Q: The target is pyridoxine/pyridoxamine 5'-phosphate oxidase from Flavobacteriaceae.

Target sequence: MTRQMLTNLFSELSSAVKKKDHPYRYFTMASCGFNGHIRQRTMVLRDVIDANFLVAYTDKRSKKMRHIKEHNEVSLLFFNPETLTQINMIAYVEIERDKDALKKKWDKIPDYSKIDYITSDGPGTIIDHPDDIEYNDHGGNFAMLYFVPEKIEILQIKRPNHVRASFEKTNFGWEGVFITP

Starting minibinder: GIEGFSEEERKFINKMLKEMEEYIEEYKGSKNRKKQLKAAKRLILFKAKRRSSKIGDFFKEVLSKIN

The predicted pose of the binder on its target:
């Protein structure tokens, strides 16, 4: 019974990769920042692999890259306001290391999307005016992140009873239980 | 054994073995080492299976020996 909830979740996530207006297309990633401060930012879901991994893109120069290199456990949050469903995941973030894989993905990204990764200065650089942004059109700053979930919580707000389920990844697959909301 | 793989397959296998070695070294001494290696193994196995079922089977065996 909880297994069907998890199957439905990954089906919805896979759909969100293809449908830009799906509520799971954008998610929040919380990470441990410098000095123990918690940081969050919106991420774009770029792929769901084997009903296990989530993929996002980022800039190698961003502060989040430094944060995850020091502490790669993160929390992900998704929310669907139409179904009143909240998904929380505890995951480990791994950075793609294969330069050939990065180049292959970069070559497939539409030019209009590449703009986000070809600024001359990295994200967070102080500038006098937004029009001062300069571009170098190289793909060397593009990075791919793999999110490897270890725990998933699903909360669906509904009447007469809300449904909350917790899933943990074990050597034998995902094991799920209902818990109180 | 790796002797049953083509030269191109062996290059890929060696690349993935090197990635796994890097994960092992990175997580050495971590409080979360067991979970971090479990996550890294899942990623390596995925990449291996995507290359071919034969390489996937090879890594399923190899990764089972890492604690």
């Amino acid at each position: 019974m909880t297994r069907q909830m998890l199957t439905n979740l990954f089906s919805e996530l896979s759909s969100a990769v293809k449908k830009k207006d799906h509520p799971y297309r954008y998610f929040t990633m919380a990470s441990c920042g410098f000095n123990g401060h918690i940081r969050q930012r919106t991420m774009v879901l770029r792929d769901v692999i084997d009903a296990n991994f989530l993929v996002a893109y980022t800039d190698k120069r961003s502060k989040k890259m430094r944060h995850i290199k020091e502490h790669n456990e993160v929390s992900l949050l998704f929310f669907n306001p139409e179904t009143l469903t909240q998904i929380n995941m505890i995951a480990y973030v791994e950075i793609e290391r294969d330069k050939d894989a990065l180049k292959k993905k970069w070559d497939k990204i539409p030019d209009y999307s590449k703009i986000d990764y070809i600024t001359s200065d990295g994200p967070g650089t102080i500038i006098d005016h937004p029009d001062d942004i300069e571009y170098n059109d190289h793909g060397g700053n593009f990075a791919m992140l793999y999110f490897v979930p270890e725990k998933i919580e699903i909360l669906q707000i509904k009447r007469p009873n809300h449904v909350r389920a917790s899933f943990e990844k074990t050597n034998f697959g995902w094991e799920g239980v209902f818990i109180t909301p | 054994g790796i002797e049953g793989f083509s030269e191109e397959e062996r290059k890929f296998i060696n690349k993935m073995l090197k990635e796994m070695e890097e994960y092992i070294e990175e997580y050495k001494g971590s409080k979360n080492r067991k979970k971090q290696l479990k996550a890294a193994k899942r990623l390596i196995l995925f990449k291996a299976k995507r290359r071919s079922s034969k390489i996937g089977d090879f890594f399923k065996e190899v990764l089972s020996k890492i604690n």

A: All structures and effects on binding here are model predictions, untested by experiment.

Q: What do the binder mutations M16Y and N32M do?

A: Predicted binding is improved, and this design becomes the reference. In the binder's loop, Asn32 only grazes target Glu73 and Tyr92, whereas Met32 rests against target His71. Position 16, in helix 1, makes no lasting contact as either methionine or tyrosine. The new packing may help, but neither mutation is tried alone.

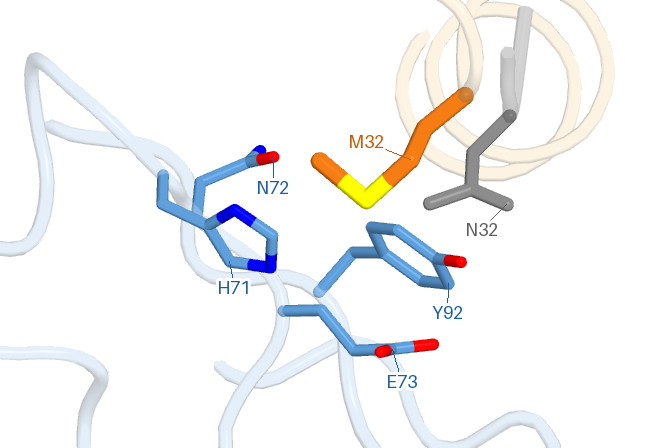
N32M near target His71, Asn72, Glu73 and Tyr92, with the old side chain gray, the new one orange and target residues blue. These views use one predicted model apiece and draw its polar contacts as dashes; some don't hold up in repeat predictions, and the text doesn't count them.

Q: What about A39F with R42L, in helix 2?

A: The pair is far inferior by the score, so the reference stays. Binder Ala39 sits against target Tyr92 and Val148, while binder Arg42 hydrogen-bonds to target Asn52 and the Pro149 backbone and lies along Phe53, Val148 and Lys169. The variant has no reliable placement. Phenylalanine may crowd alanine's spot, and leucine cannot form arginine's hydrogen bonds.

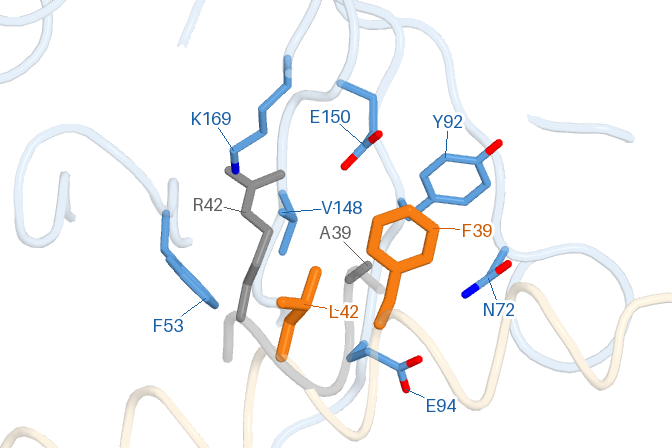
R42L and A39F beside target Phe53, Tyr92, Val148 and Glu150.

Q: How does E19I, in helix 1, fare?

A: It is computed to be favorable and joins the reference. Binder Glu19 places a negative charge near target Glu96 and Asp98. Isoleucine probably relieves that repulsion, and it packs against target Arg97 and Asp98. Binder Tyr16 now also touches and hydrogen-bonds to target Asp98, although binder Lys38 loses its links to target Glu150 and Lys169.

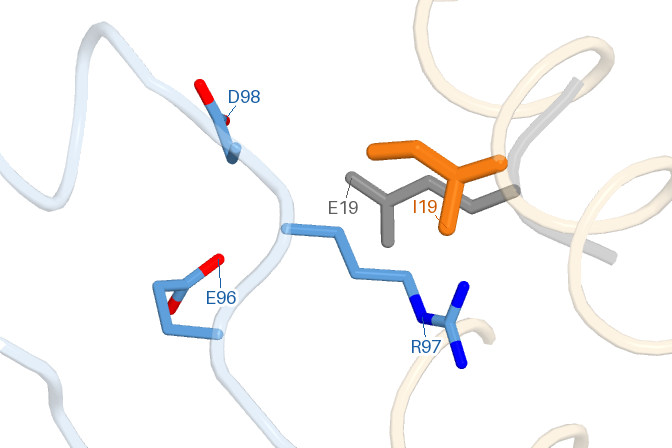
E19I beside target Glu96, Arg97 and Asp98.

Q: And Y16V together with F46G?

A: Predicted binding is reduced, and both are dropped. Binder Val16 loses the tyrosine's hold on target Asp98. In helix 2, Phe46 covers target Ile49 and Phe53, but glycine merely brushes Asp50 and Phe53. Either loss could matter, and glycine may also loosen the helix.

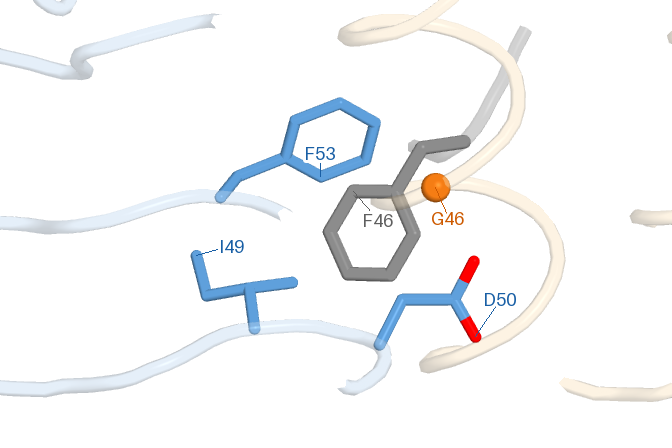
F46G with target Ile49, Asp50 and Phe53.

Q: What follows from Y16K, K35W and L43E?

A: They are computed to be highly unfavorable, and none is kept. In the reference, binder Tyr16 bonds to target Asp98, while in helix 2, Lys35 leans on target Tyr92 and Leu43 on target Phe53, Glu94 and Tyr146. The variant's position is too uncertain to read contacts from. A glutamate among aromatic rings and beside another acid is a plausible problem, though the other mutations may contribute.

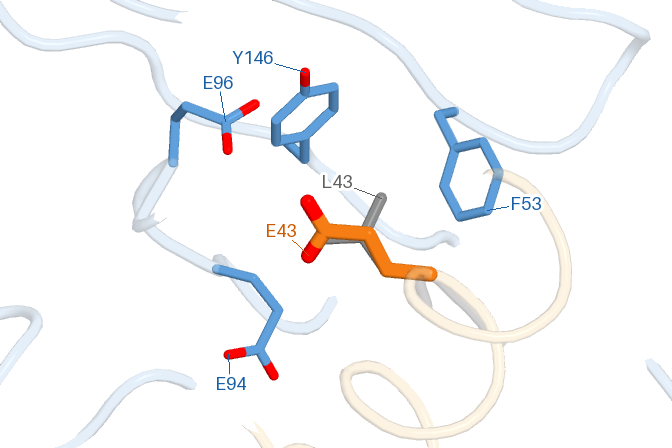
L43E laid onto the earlier design's pose, with target Phe53, Glu94, Glu96 and Tyr146.

Q: What does L43F do by itself?

A: Predicted binding is essentially unchanged, so leucine remains. Phenylalanine keeps the packing on target Glu94 and Tyr146 but loses Phe53. Elsewhere, target Glu94 trades binder Tyr27 for Tyr23 as its hydrogen-bond partner, and target Glu150 trades binder Arg42 for Lys38. The site seems to tolerate a larger hydrophobic group.

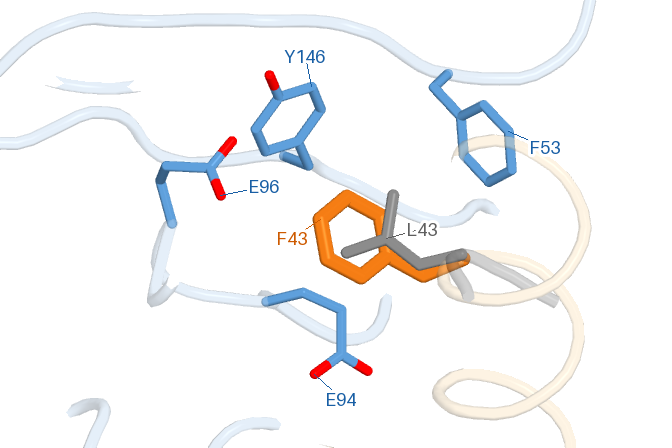
L43F among target Phe53, Glu94, Glu96 and Tyr146.

Q: How about E22N, Q36N and R42H?

A: This round is inferior by the score and is set aside. In helix 1, Asn22 gives up glutamate's salt bridge to target Arg97. In helix 2, Asn36 only skims target Asn72 and Tyr92, where glutamine makes a hydrogen bond and packs, respectively. Binder His42 retains target Phe53 but loses arginine's other contacts, including the Glu150 salt bridge. Lost reach and charge probably both count, in unknown shares.

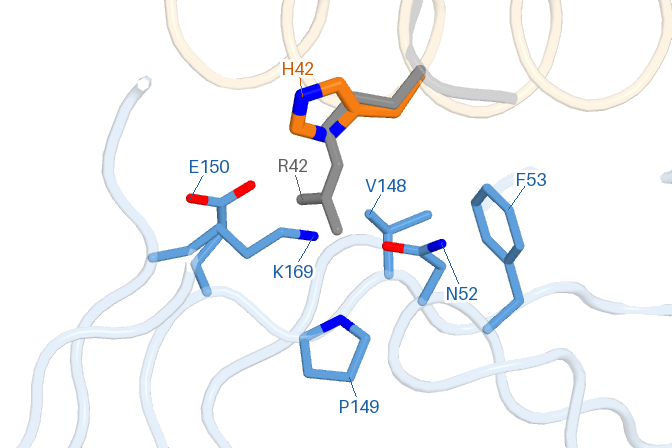
R42H near target Phe53, Val148, Pro149, Glu150 and Lys169.

Q: What happens with Y27K, R42I and K47P?

A: Predicted binding is sharply reduced, and the reference stands. Tyr27, in binder helix 1, normally hydrogen-bonds to target Asn72 and Glu94. In helix 2, Arg42 pairs with target Glu150, and Lys47 pairs with target Glu96 and bonds to Tyr146. No convincing complex emerges for the variant. Removing both charges could be costly, and proline may distort the helix.

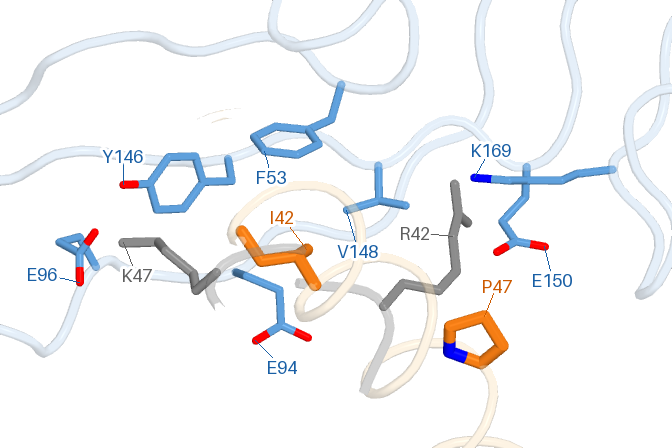
R42I and K47P with target Phe53, Glu96, Tyr146 and Glu150.

Q: And E26Q, A39L and K47E?

A: By the score, this variant is far inferior and is discarded. It has no dependable binding geometry, so any explanation is inferred. Gln26, in binder helix 1, cannot keep glutamate's salt bridge to target Arg97. Binder Leu39 may be too bulky against target Tyr92 and Val148, and binder Glu47 would repel target Glu96, which lysine attracts.

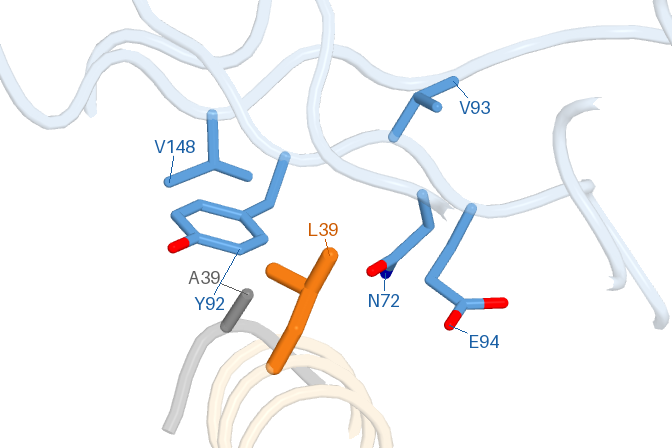
A39L beside target Asn72, Tyr92, Val93, Glu94 and Val148.

Q: What is the effect of K49Q, in helix 2?

A: The mutation is computed to be unfavorable, so lysine stays. Neither side chain touches the target consistently, and local contacts do not explain the result. Farther off, binder Glu22 loses target Arg97, and binder Tyr27 and Gln36 lose their bonds to target Asn72, while other contacts form.

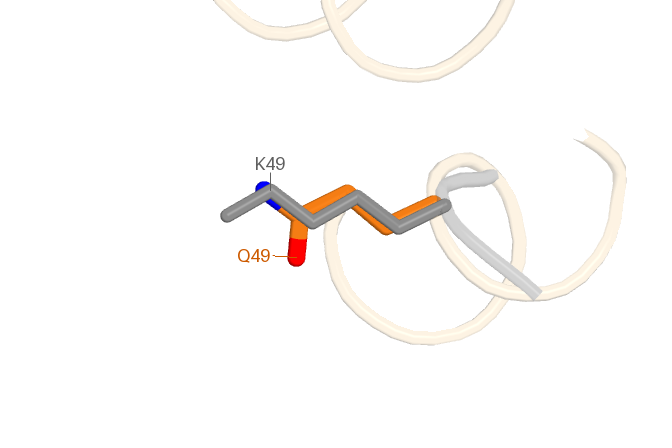
K49Q, with no target residue close enough to be drawn.

Q: What about L43G?

A: Predicted binding is greatly reduced, and leucine is retained. Glycine has no side chain to fill the space against target Phe53, Glu94 and Tyr146, and the binder can no longer be placed with confidence. This single mutation suggests that position 43 anchors the interface, though glycine may weaken the helix too.

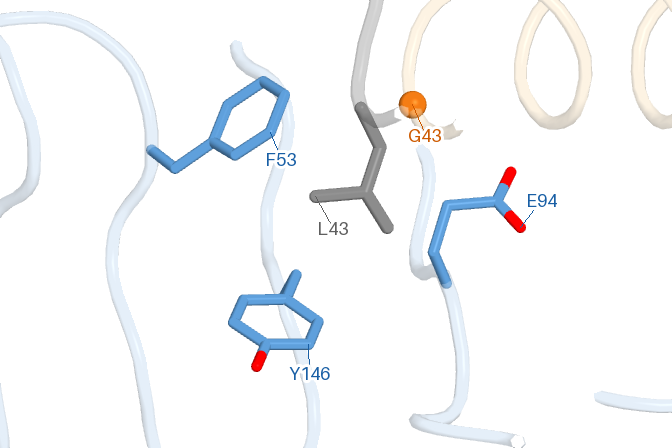
L43G with target Phe53, Glu94 and Tyr146.

Q: And L43H?

A: Histidine is inferior by the score and is not adopted. It packs on target Glu94 and Tyr146 and misses Phe53, but so does phenylalanine, at no evident cost. Histidine's more polar ring may be the difference. Binder Lys47 also stops packing on target Tyr146.

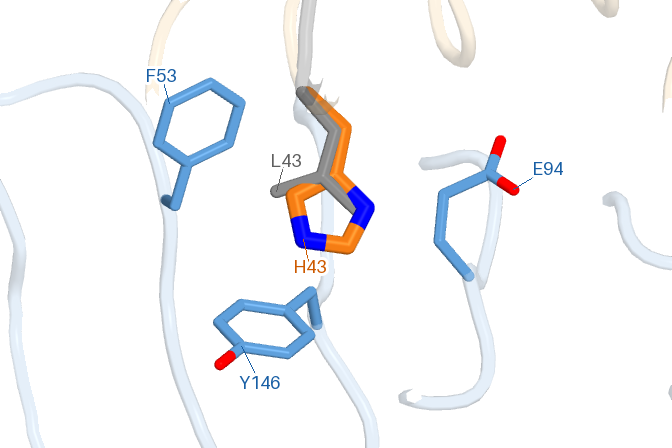
L43H against target Phe53, Glu94 and Tyr146.

Q: How do Y23I, A39T and F46Y fare together?

A: The result is superior by the score and becomes the reference. Binder Thr39 keeps alanine's contacts with target Tyr92 and Val148, adds Val93 and Glu94, and hydrogen-bonds to Asn72, which binder Tyr27 and Gln36 release. Ile23, in helix 1, keeps target Arg97 but loses tyrosine's contact with Glu94. Binder Tyr46 covers target Ile49 and Phe53 as phenylalanine does. Threonine's compact shape and hydroxyl look well suited, but its contribution is not isolated.

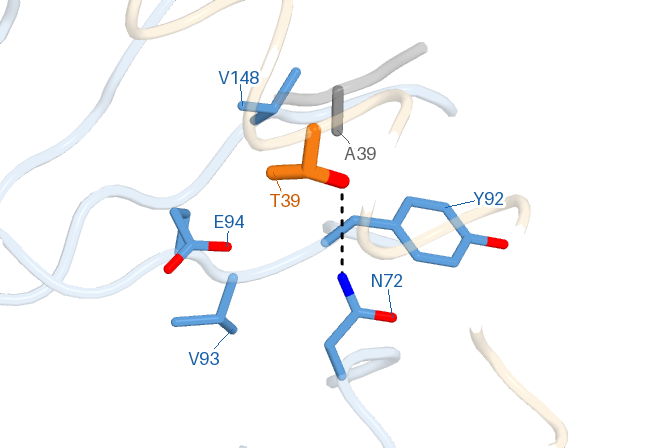
A39T among target Asn72, Tyr92, Val93, Glu94 and Val148.

Q: What do L43Y and K47R bring?

A: They are computed to be about neutral, leaving the reference as it is. Binder Tyr43 trades target Phe53 for packing on Glu96 and Arg97, with hydrogen bonds to Glu96 and the backbone of Arg97 and Asp98. Binder Arg47 keeps the salt bridge to target Glu96 and bonds to Tyr146. The added bonds may only repay the cost of taking polar groups out of water.

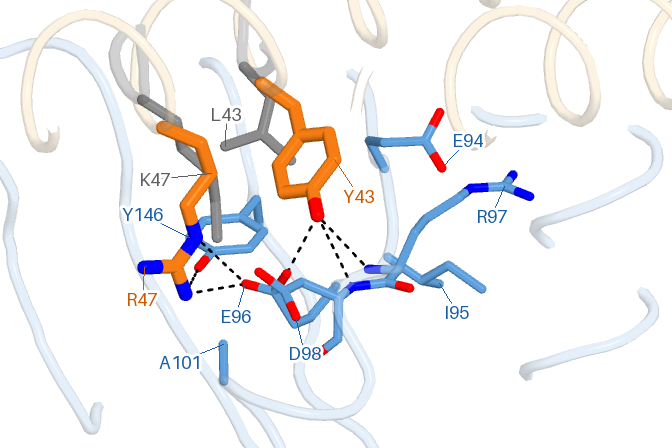
L43Y and K47R near target Glu94, Glu96, Arg97, Asp98 and Tyr146.

Q: And E26D?

A: Predicted binding is practically unchanged, and glutamate stays. The shorter aspartate still forms the salt bridge to target Arg97, suggesting that either acid serves here.

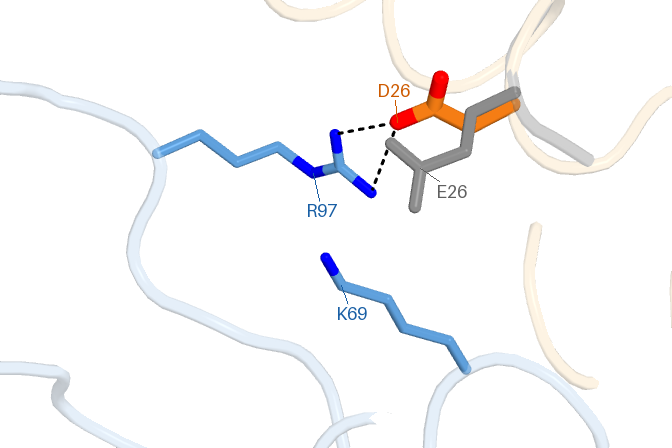
E26D with target Lys69 and Arg97.

Q: Which design is best overall?

A: The one carrying M16Y, E19I, Y23I, N32M, A39T and F46Y. It is far superior to the start by the score, and its interface is predicted with confidence.

Final sequence: GIEGFSEEERKFINKYLKIMEEIIEEYKGSKMRKKQLKTAKRLILYKAKRRSSKIGDFFKEVLSKIN

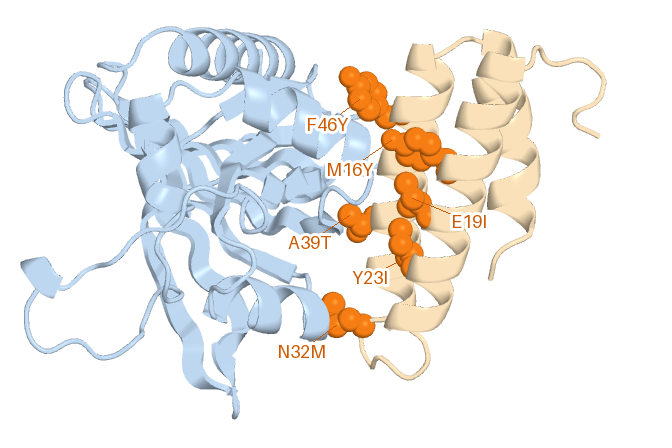
The final complex, target pale blue and binder pale orange, with side chains that differ from the start as orange spheres.

Q: What does this target want from a binder?

A: On helix 2, the predictions favor a substantial, largely hydrophobic side chain at 43, against target Glu94 and Tyr146. Leucine and phenylalanine serve, as does tyrosine alongside binder Arg47. On helix 1, they favor nonpolar isoleucine over an acid at 19, beside target Arg97 and Asp98.

With less certainty, since these positions mostly change in combination, they favor a small residue such as threonine at 39, an aromatic ring at 46 over target Ile49 and Phe53, tyrosine at 16 and 27, methionine at 32 and arginine at 42. They also favor complementary charges: a base at 47 for target Glu96 and an acid at 26 for target Arg97.

The predictions argue against glycine or histidine at 43 and glutamine at 49. More tentatively, they disfavor bulk at 39, acids at 43 or 47, and glycine or proline within helix 2.